An aspartate on a helix of 5-carboxymethyl-2-hydroxymuconate isomerase, from Streptomycetaceae, marks the site examined here: it hydrogen-bonds to the CDR2 backbone of a 122-residue nanobody. Variants of this nanobody are ranked in successive rounds, each against the current lead. All structures and changes in binding come from computation, not measurement.

Target sequence: MPHLTVEYSANTAGSFDPRSLAEDLHQAVVTIAGGRAGGCKTRFVRQDEVYIADGSPHYAMVHLEIALLSGRTAETKRALSAAAIDLLRRHVAPMPRFEVQCSVDIRDLDGDAYARHDEPRTEQ

Starting nanobody: EVQLVESGGGLVQPGGSLTLSCAASGFTLSGTFNAWYRQAPGKKRELVAGIGAYGGPFYMDSVKGRFTISRDNAKNSVYLQMNSLRAEDTAVYYCARRERYRDYYPDDMDSWGQGTLVTVSS

The two are predicted to dock like this:
């Protein structure tokens, strides 16, 4: 059930491989914070129009939000965000003409209000 | 059969360095998740560092900046470089691995090594 959203400015498109990043992120989430690997969902959202700081075109961003069911300690969330920022730094290729600003935010999902339903695969 | 064998532990003074090795047999390490754990006397086993299938490393706060995890696919081995060692790093260190695509909780590593002792004392 962890929901991951990688929101990135268009000028970083192609600087990382989404599949490779998602695989490493899912392992970090499960290992540090728990949850089922089969429930992790990562989506990649390209932002074609951004305004960062003073609007200079050399700014770029990659922002990751990780939403987990509530109940993890602040220390666990801090460890997860630190691990996730390291993974972003490893996966995003150097872009010397840009200042790439990476960030991670951990959000709690209200477990009493969260609902899910999986439709099983019935055909190979 | 999958086997993980740790080596490189020993006695070291505070501020010193050690390199731990974990050799895998029975499977190829590339494409798997690998981690180092440690267990000090009287304490629970704790995660130290992990390295993802695509080479992405991460570290727990207690070791970040001092330890480096790496994987050498040609030697089918995972390493933990430990620098600036402290008395608190004294523990038995275990190598562990998990299939890249598994649906279970973090305590469900697929394979564990037997451990290698690291003692940091003056």
């Amino acid at each position: 059930m962890p929901h991951l959203t990688v929101e990135y400015s268009a000028n970083t498109a192609g600087s990382f491989d989404p599949r490779s990043l998602a695989e490493d992120l899912h392992q970090a989430v499960v290992t540090i914070a728990g949850g089922r690997a089969g429930g992790c969902k990562t989506r990649f959202v390209r932002q074609d129009e951004v305004y960062i700081a003073d609007g200079s075109p050399h700014y770029a961003m990659v922002h990751l939000e990780i939403a987990l069911l509530s109940g993890r300690t602040a220390e666990t969330k801090r460890a997860l965000s630190a691990a996730a920022i390291d993974l972003l730094r490893r996966h995003v290729a150097p872009m010397p003409r840009f200042e790439v600003q990476c960030s991670v935010d951990i959000r709690d999902l209200d477990g009493d209000a969260y609902a899910r339903h999986d439709e099983p695969r019935t055909e190979q | 059969e999958v086997q993980l064998v740790e080596s490189g532990g020993g006695l070291v003074q505070p501020g010193g360095s050690l390199t731990l090795s974990c050799a895998a047999s029975g499977f190829t390490l590339s494409g798997t998740f690998n981690a180092w754990y440690r267990q000090a006397p009287g304490k629970k086993r704790e995660l130290v560092a992990g390295i993802g299938a695509y080479g992405g490393p991460f570290y727990m706060d207690s070791v970040k900046g001092r330890f480096t995890i790496s994987r050498d696919n040609a030697k089918n081995s995972v390493y933990l470089q430990m620098n600036s060692l402290r008395a608190e790093d004294t523990a038995v260190y275990y190598c562990a691995r998990r299939e890249r695509y598994r649906d279970y909780y973090p305590d469900d590593m697929d394979s564990w090594g037997q451990g290698t002792l690291v003692t940091v004392s003056s």

Numbering is sequential along each chain and follows no antibody scheme. The aspartate is target D24. Nearby, binder F33, L47 and F58 gather around target T31, which also hydrogen-bonds to binder R98, while binder K64 forms a salt bridge with target D86.

The Y54S variant, altered in CDR2, is predicted to bind the target better than the starting design. Tyrosine rests against target S20 and E23, with its backbone bonded to D24. Serine retains the S20 and D24 contacts and hydrogen-bonds to E23, suggesting that a small hydroxyl group suits this acidic patch better than a ring does. Y54S is carried forward.

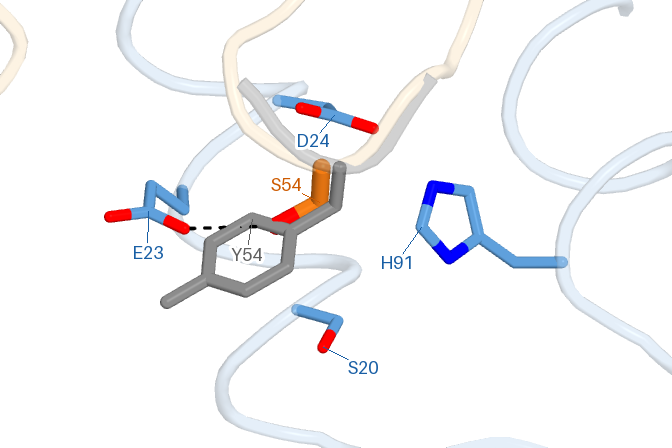
Y54S is shown with target S20, E23, D24 and H91, with the old side chain gray, the new one orange and target residues blue. Dashes in these pictures mark polar contacts in a single prediction; a bond that most other predictions lack is treated as absent in the text.

With the current lead as the baseline, S54R sharply lowers predicted affinity. Serine's contacts with target S20, E23 and D24 give way to a complex that cannot be modelled reliably. Nearby acidic residues are apparently not enough to favor arginine, whose long, charged side chain may fit poorly here.

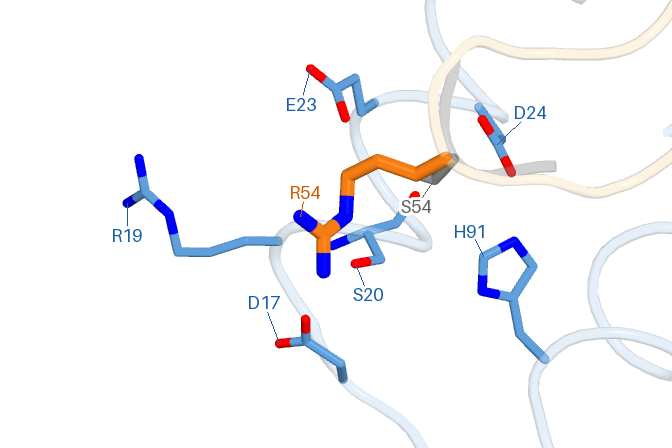
S54R is overlaid on the lead's pose near target R19, S20, E23 and D24.

The Y105D variant's engagement with the target likely fades a great deal. This CDR3 tyrosine only grazes target G35 and R36, yet with aspartate the nanobody has no dependable placement. Such light contacts do not explain the size of the loss.

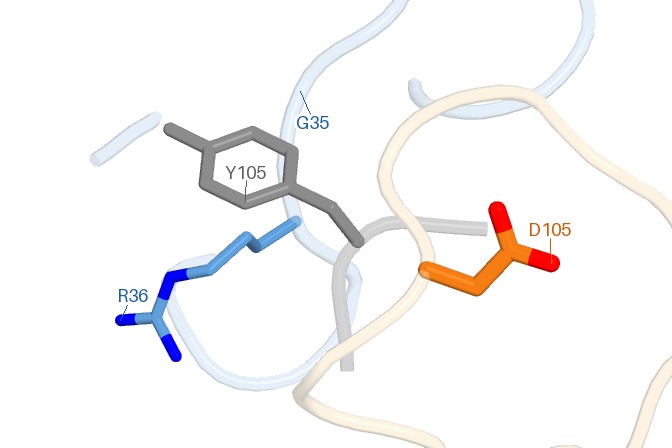
Y105D is shown beside target G35 and R36.

The computed verdict on Y104L is greatly reduced binding. The tyrosine makes marginal contact with target R36 and A37, and the leucine variant yields no trustworthy complex. The aromatic ring may help shape CDR3, although the contacts do not establish this.

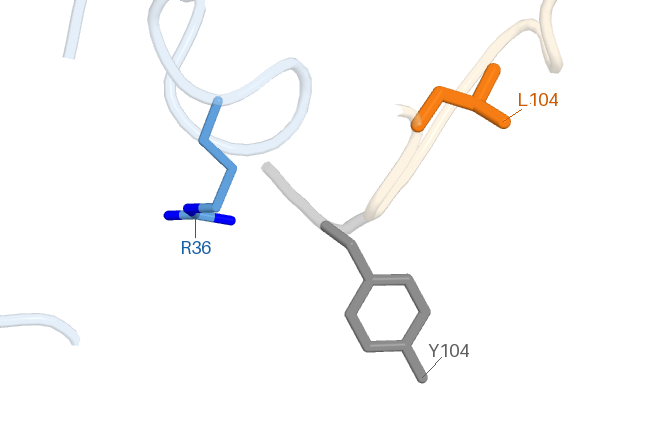
Y104L is superimposed on the lead's pose next to target R36.

In the P57V variant, predicted recognition of the target is far poorer than in the current lead. The CDR2 proline lies against target R90, whereas the valine variant has no clear binding position. Both side chains are nonpolar, so the missing feature may be proline's restraint on the backbone.

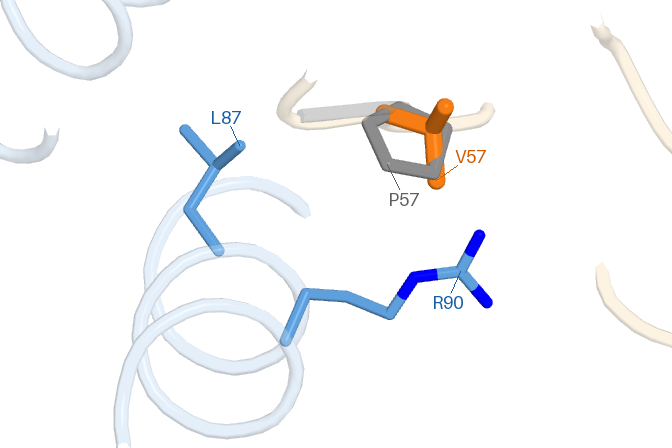
P57V is shown with target L87 and R90.

The G55Q mutant looks, in the model, like a long step backward. The glycine backbone hydrogen-bonds to target R90, and with glutamine no reliable arrangement emerges. This CDR2 turn may need a backbone shape that favors glycine, or may lack room for a side chain.

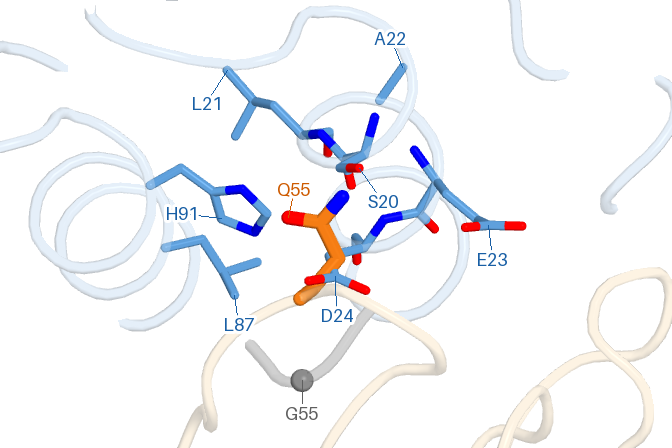
G55Q is overlaid on the lead's pose among target S20, D24, L87 and H91.

The P106G variant is expected to bind the target better. Proline only brushes target V30, whereas glycine forms a backbone-to-backbone hydrogen bond with target G35, and binder Y104 gains a similar bond with target A37. Removing the ring plausibly lets CDR3 settle along this target loop. The current lead becomes Y54S/P106G.

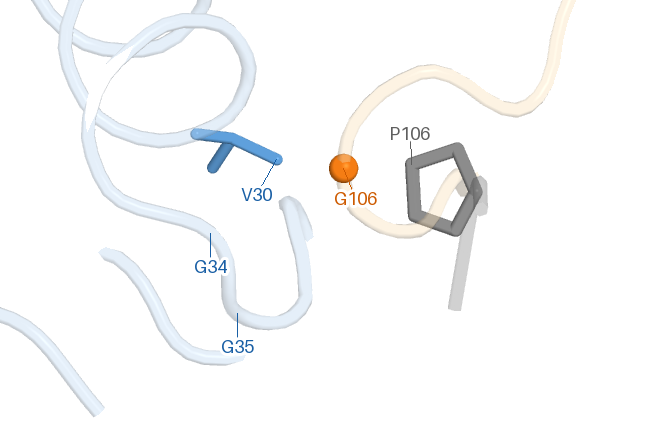
P106G is shown near target V30, G34 and G35, with the earlier binder laid onto the variant's pose.

Relative to that lead, A53S raises predicted affinity substantially. At this stage the alanine backbone bonds to target Q27. Serine keeps that bond, adds a side-chain hydrogen bond to Q27 and also engages target D24 through its backbone. Elsewhere, binder F58 gains packing against target L87, and the backbone of binder Y59 bonds to target D86. The hydroxyl may help seat CDR2 across both helices. The current lead is now A53S/Y54S/P106G.

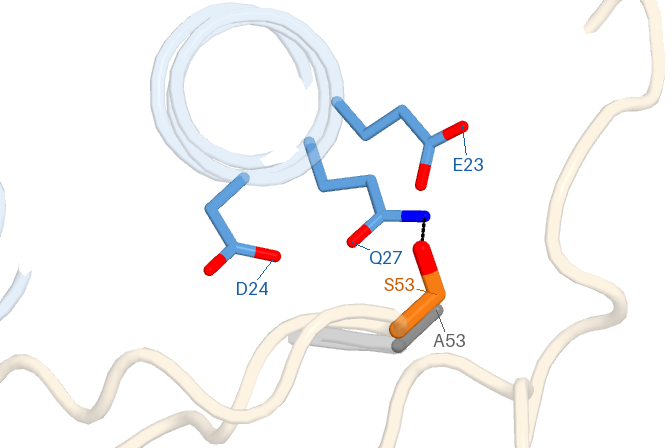
A53S is shown with target E23, D24 and Q27.

The Y105E variant's modelled engagement remains about steady. In the current lead, tyrosine lies against target G35 and R36 and hydrogen-bonds to R36; glutamate keeps only the R36 packing. Binder Y104 gains contact with target Q27, while the contacts of binder F58 with target L87 and binder Y59 with target D86 disappear. Negative charge alone thus seems unlikely to explain Y105D, although that round used an earlier lead. Tyrosine is retained.

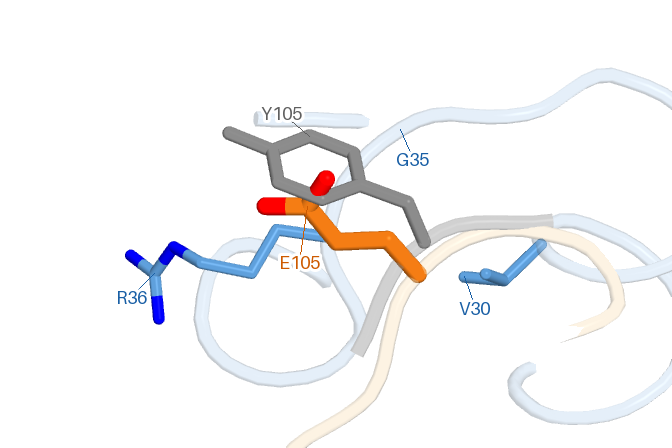
Y105E is shown beside target V30, G35 and R36.

For R98T, the predicted verdict is much weaker binding. The CDR3 arginine hydrogen-bonds to target T31, and the threonine variant cannot be placed with confidence. Threonine can also form hydrogen bonds but is probably too short to span this gap.

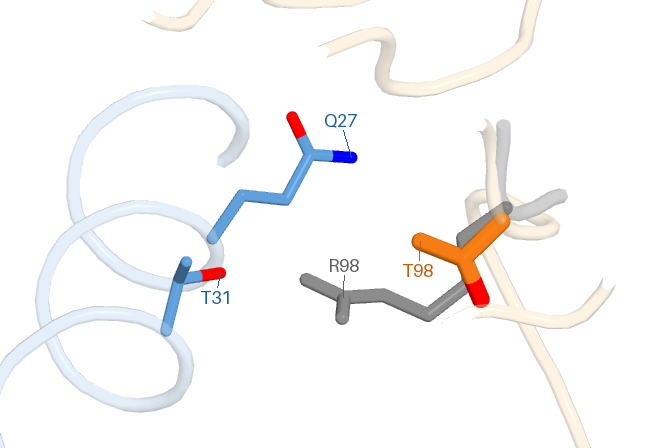
R98T is superimposed on the lead's pose near target Q27 and T31.

In the P57S variant, computed recognition is poorer than in the current lead. Serine exchanges proline's packing against target R90 for a hydrogen bond to the same residue. As with valine, the result suggests that the rigid ring matters, and the new polar contact does not appear to compensate.

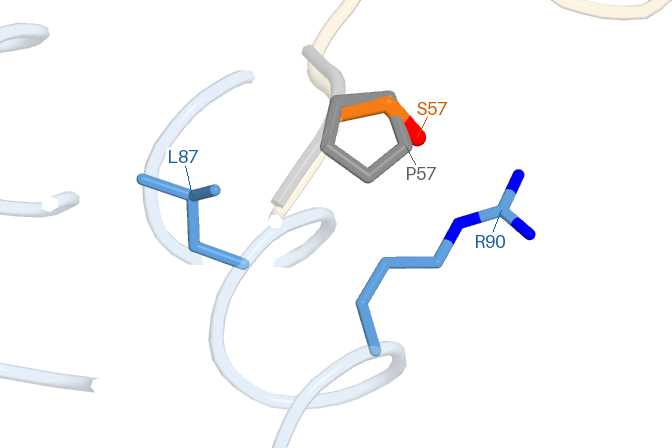
P57S is shown next to target L87 and R90.

The Y59L mutant looks neutral for predicted binding. Both residues bond to target D86 through the backbone, which may explain the tolerance for a different side chain. Binder K64 gains packing against target A82, while binder F58 loses contact with target L87. The substitution is not carried forward.

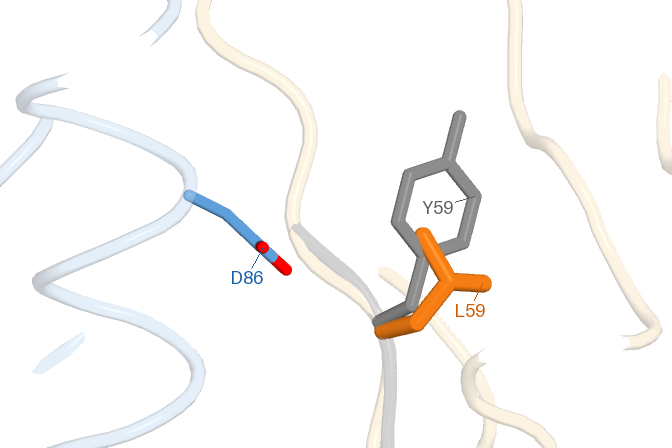
Y59L is shown with target D86.

The R98L variant is predicted to bind far worse and is dropped. Leucine cannot reproduce arginine's hydrogen bond and scarcely reaches target T31. Binder L47 gains contact with target I32, but binder S53, F58 and Y59 lose their links to target D24, L87 and D86, respectively. Together with R98T, this suggests that a long hydrogen-bond donor here supports the wider interface.

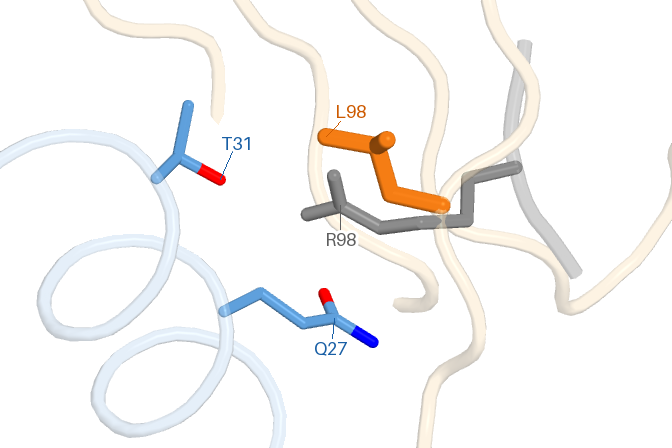
R98L is shown beside target Q27 and T31.

Against the current lead, G55R lowers predicted affinity steeply. Glycine now only skims target D24, yet the arginine variant has no credible bound arrangement. The agreement with G55Q points to turn geometry or limited space more than to any particular contact.

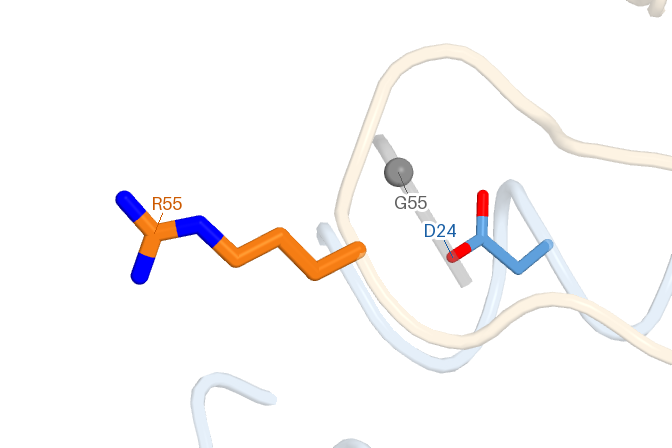
G55R is overlaid on the lead's pose next to target D24.

The P57Q variant's engagement is expected to weaken. Proline's packing against target R90 is replaced by glancing contacts with target D86, L87 and R90. The flexible glutamine, like valine and serine, probably fails to preserve the local shape that proline provides.

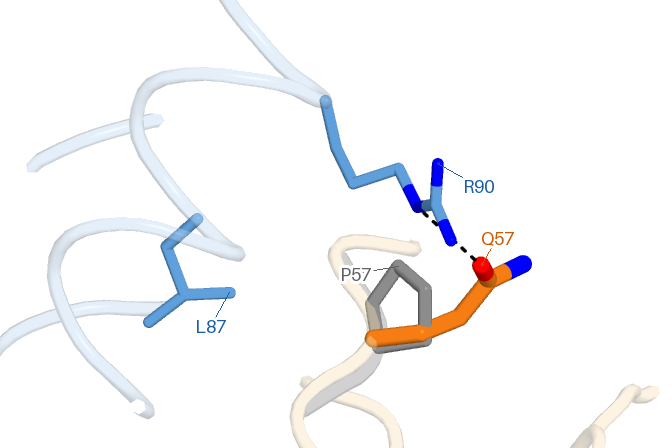
P57Q is shown near target L87 and R90.

The best design overall is A53S/Y54S/P106G, which has a confidently modelled interface and is predicted to bind far better than the starting nanobody.

Final sequence: EVQLVESGGGLVQPGGSLTLSCAASGFTLSGTFNAWYRQAPGKKRELVAGIGSSGGPFYMDSVKGRFTISRDNAKNSVYLQMNSLRAEDTAVYYCARRERYRDYYGDDMDSWGQGTLVTVSS

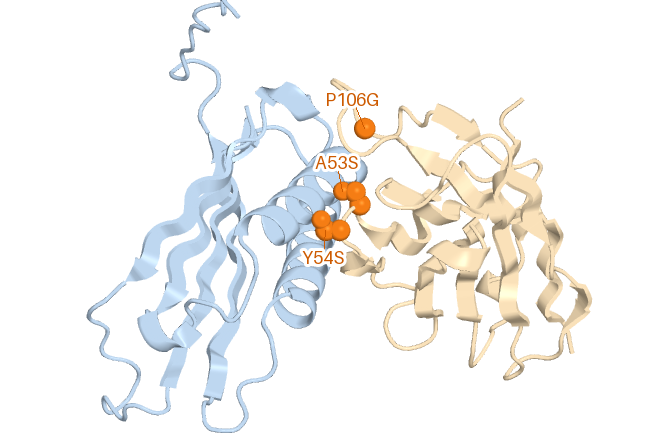
The final complex is shown with the target pale blue, the binder pale orange and the side chains that differ from the start as orange spheres.

The predictions favor a compact CDR2 against target E23, D24 and Q27, with small hydroxyl side chains at binder positions 53 and 54, glycine at 55 and proline at 57 beside target R90. In CDR3, they favor arginine at 98 to reach target T31, tyrosine over leucine at 104, and glycine over proline at 106. The bond from binder G106 to target G35 is not among the final design's main contacts, but that from binder Y104 to target A37 persists.

Around these positions, binder F33, L47, F58 and M60 cover the target surface near T31 and I32, while binder D61, K64 and D103 form salt bridges with target R78, D86 and R36, respectively. None of these is varied, so their value is inferred from the modelled contacts alone. Leucine at binder position 59 and glutamate at 105 are tolerated without predicted gain. The predictions argue against arginine at 54, large side chains at 55, replacing proline at 57, shorter uncharged residues at 98 and, at least in the earlier lead, aspartate at 105.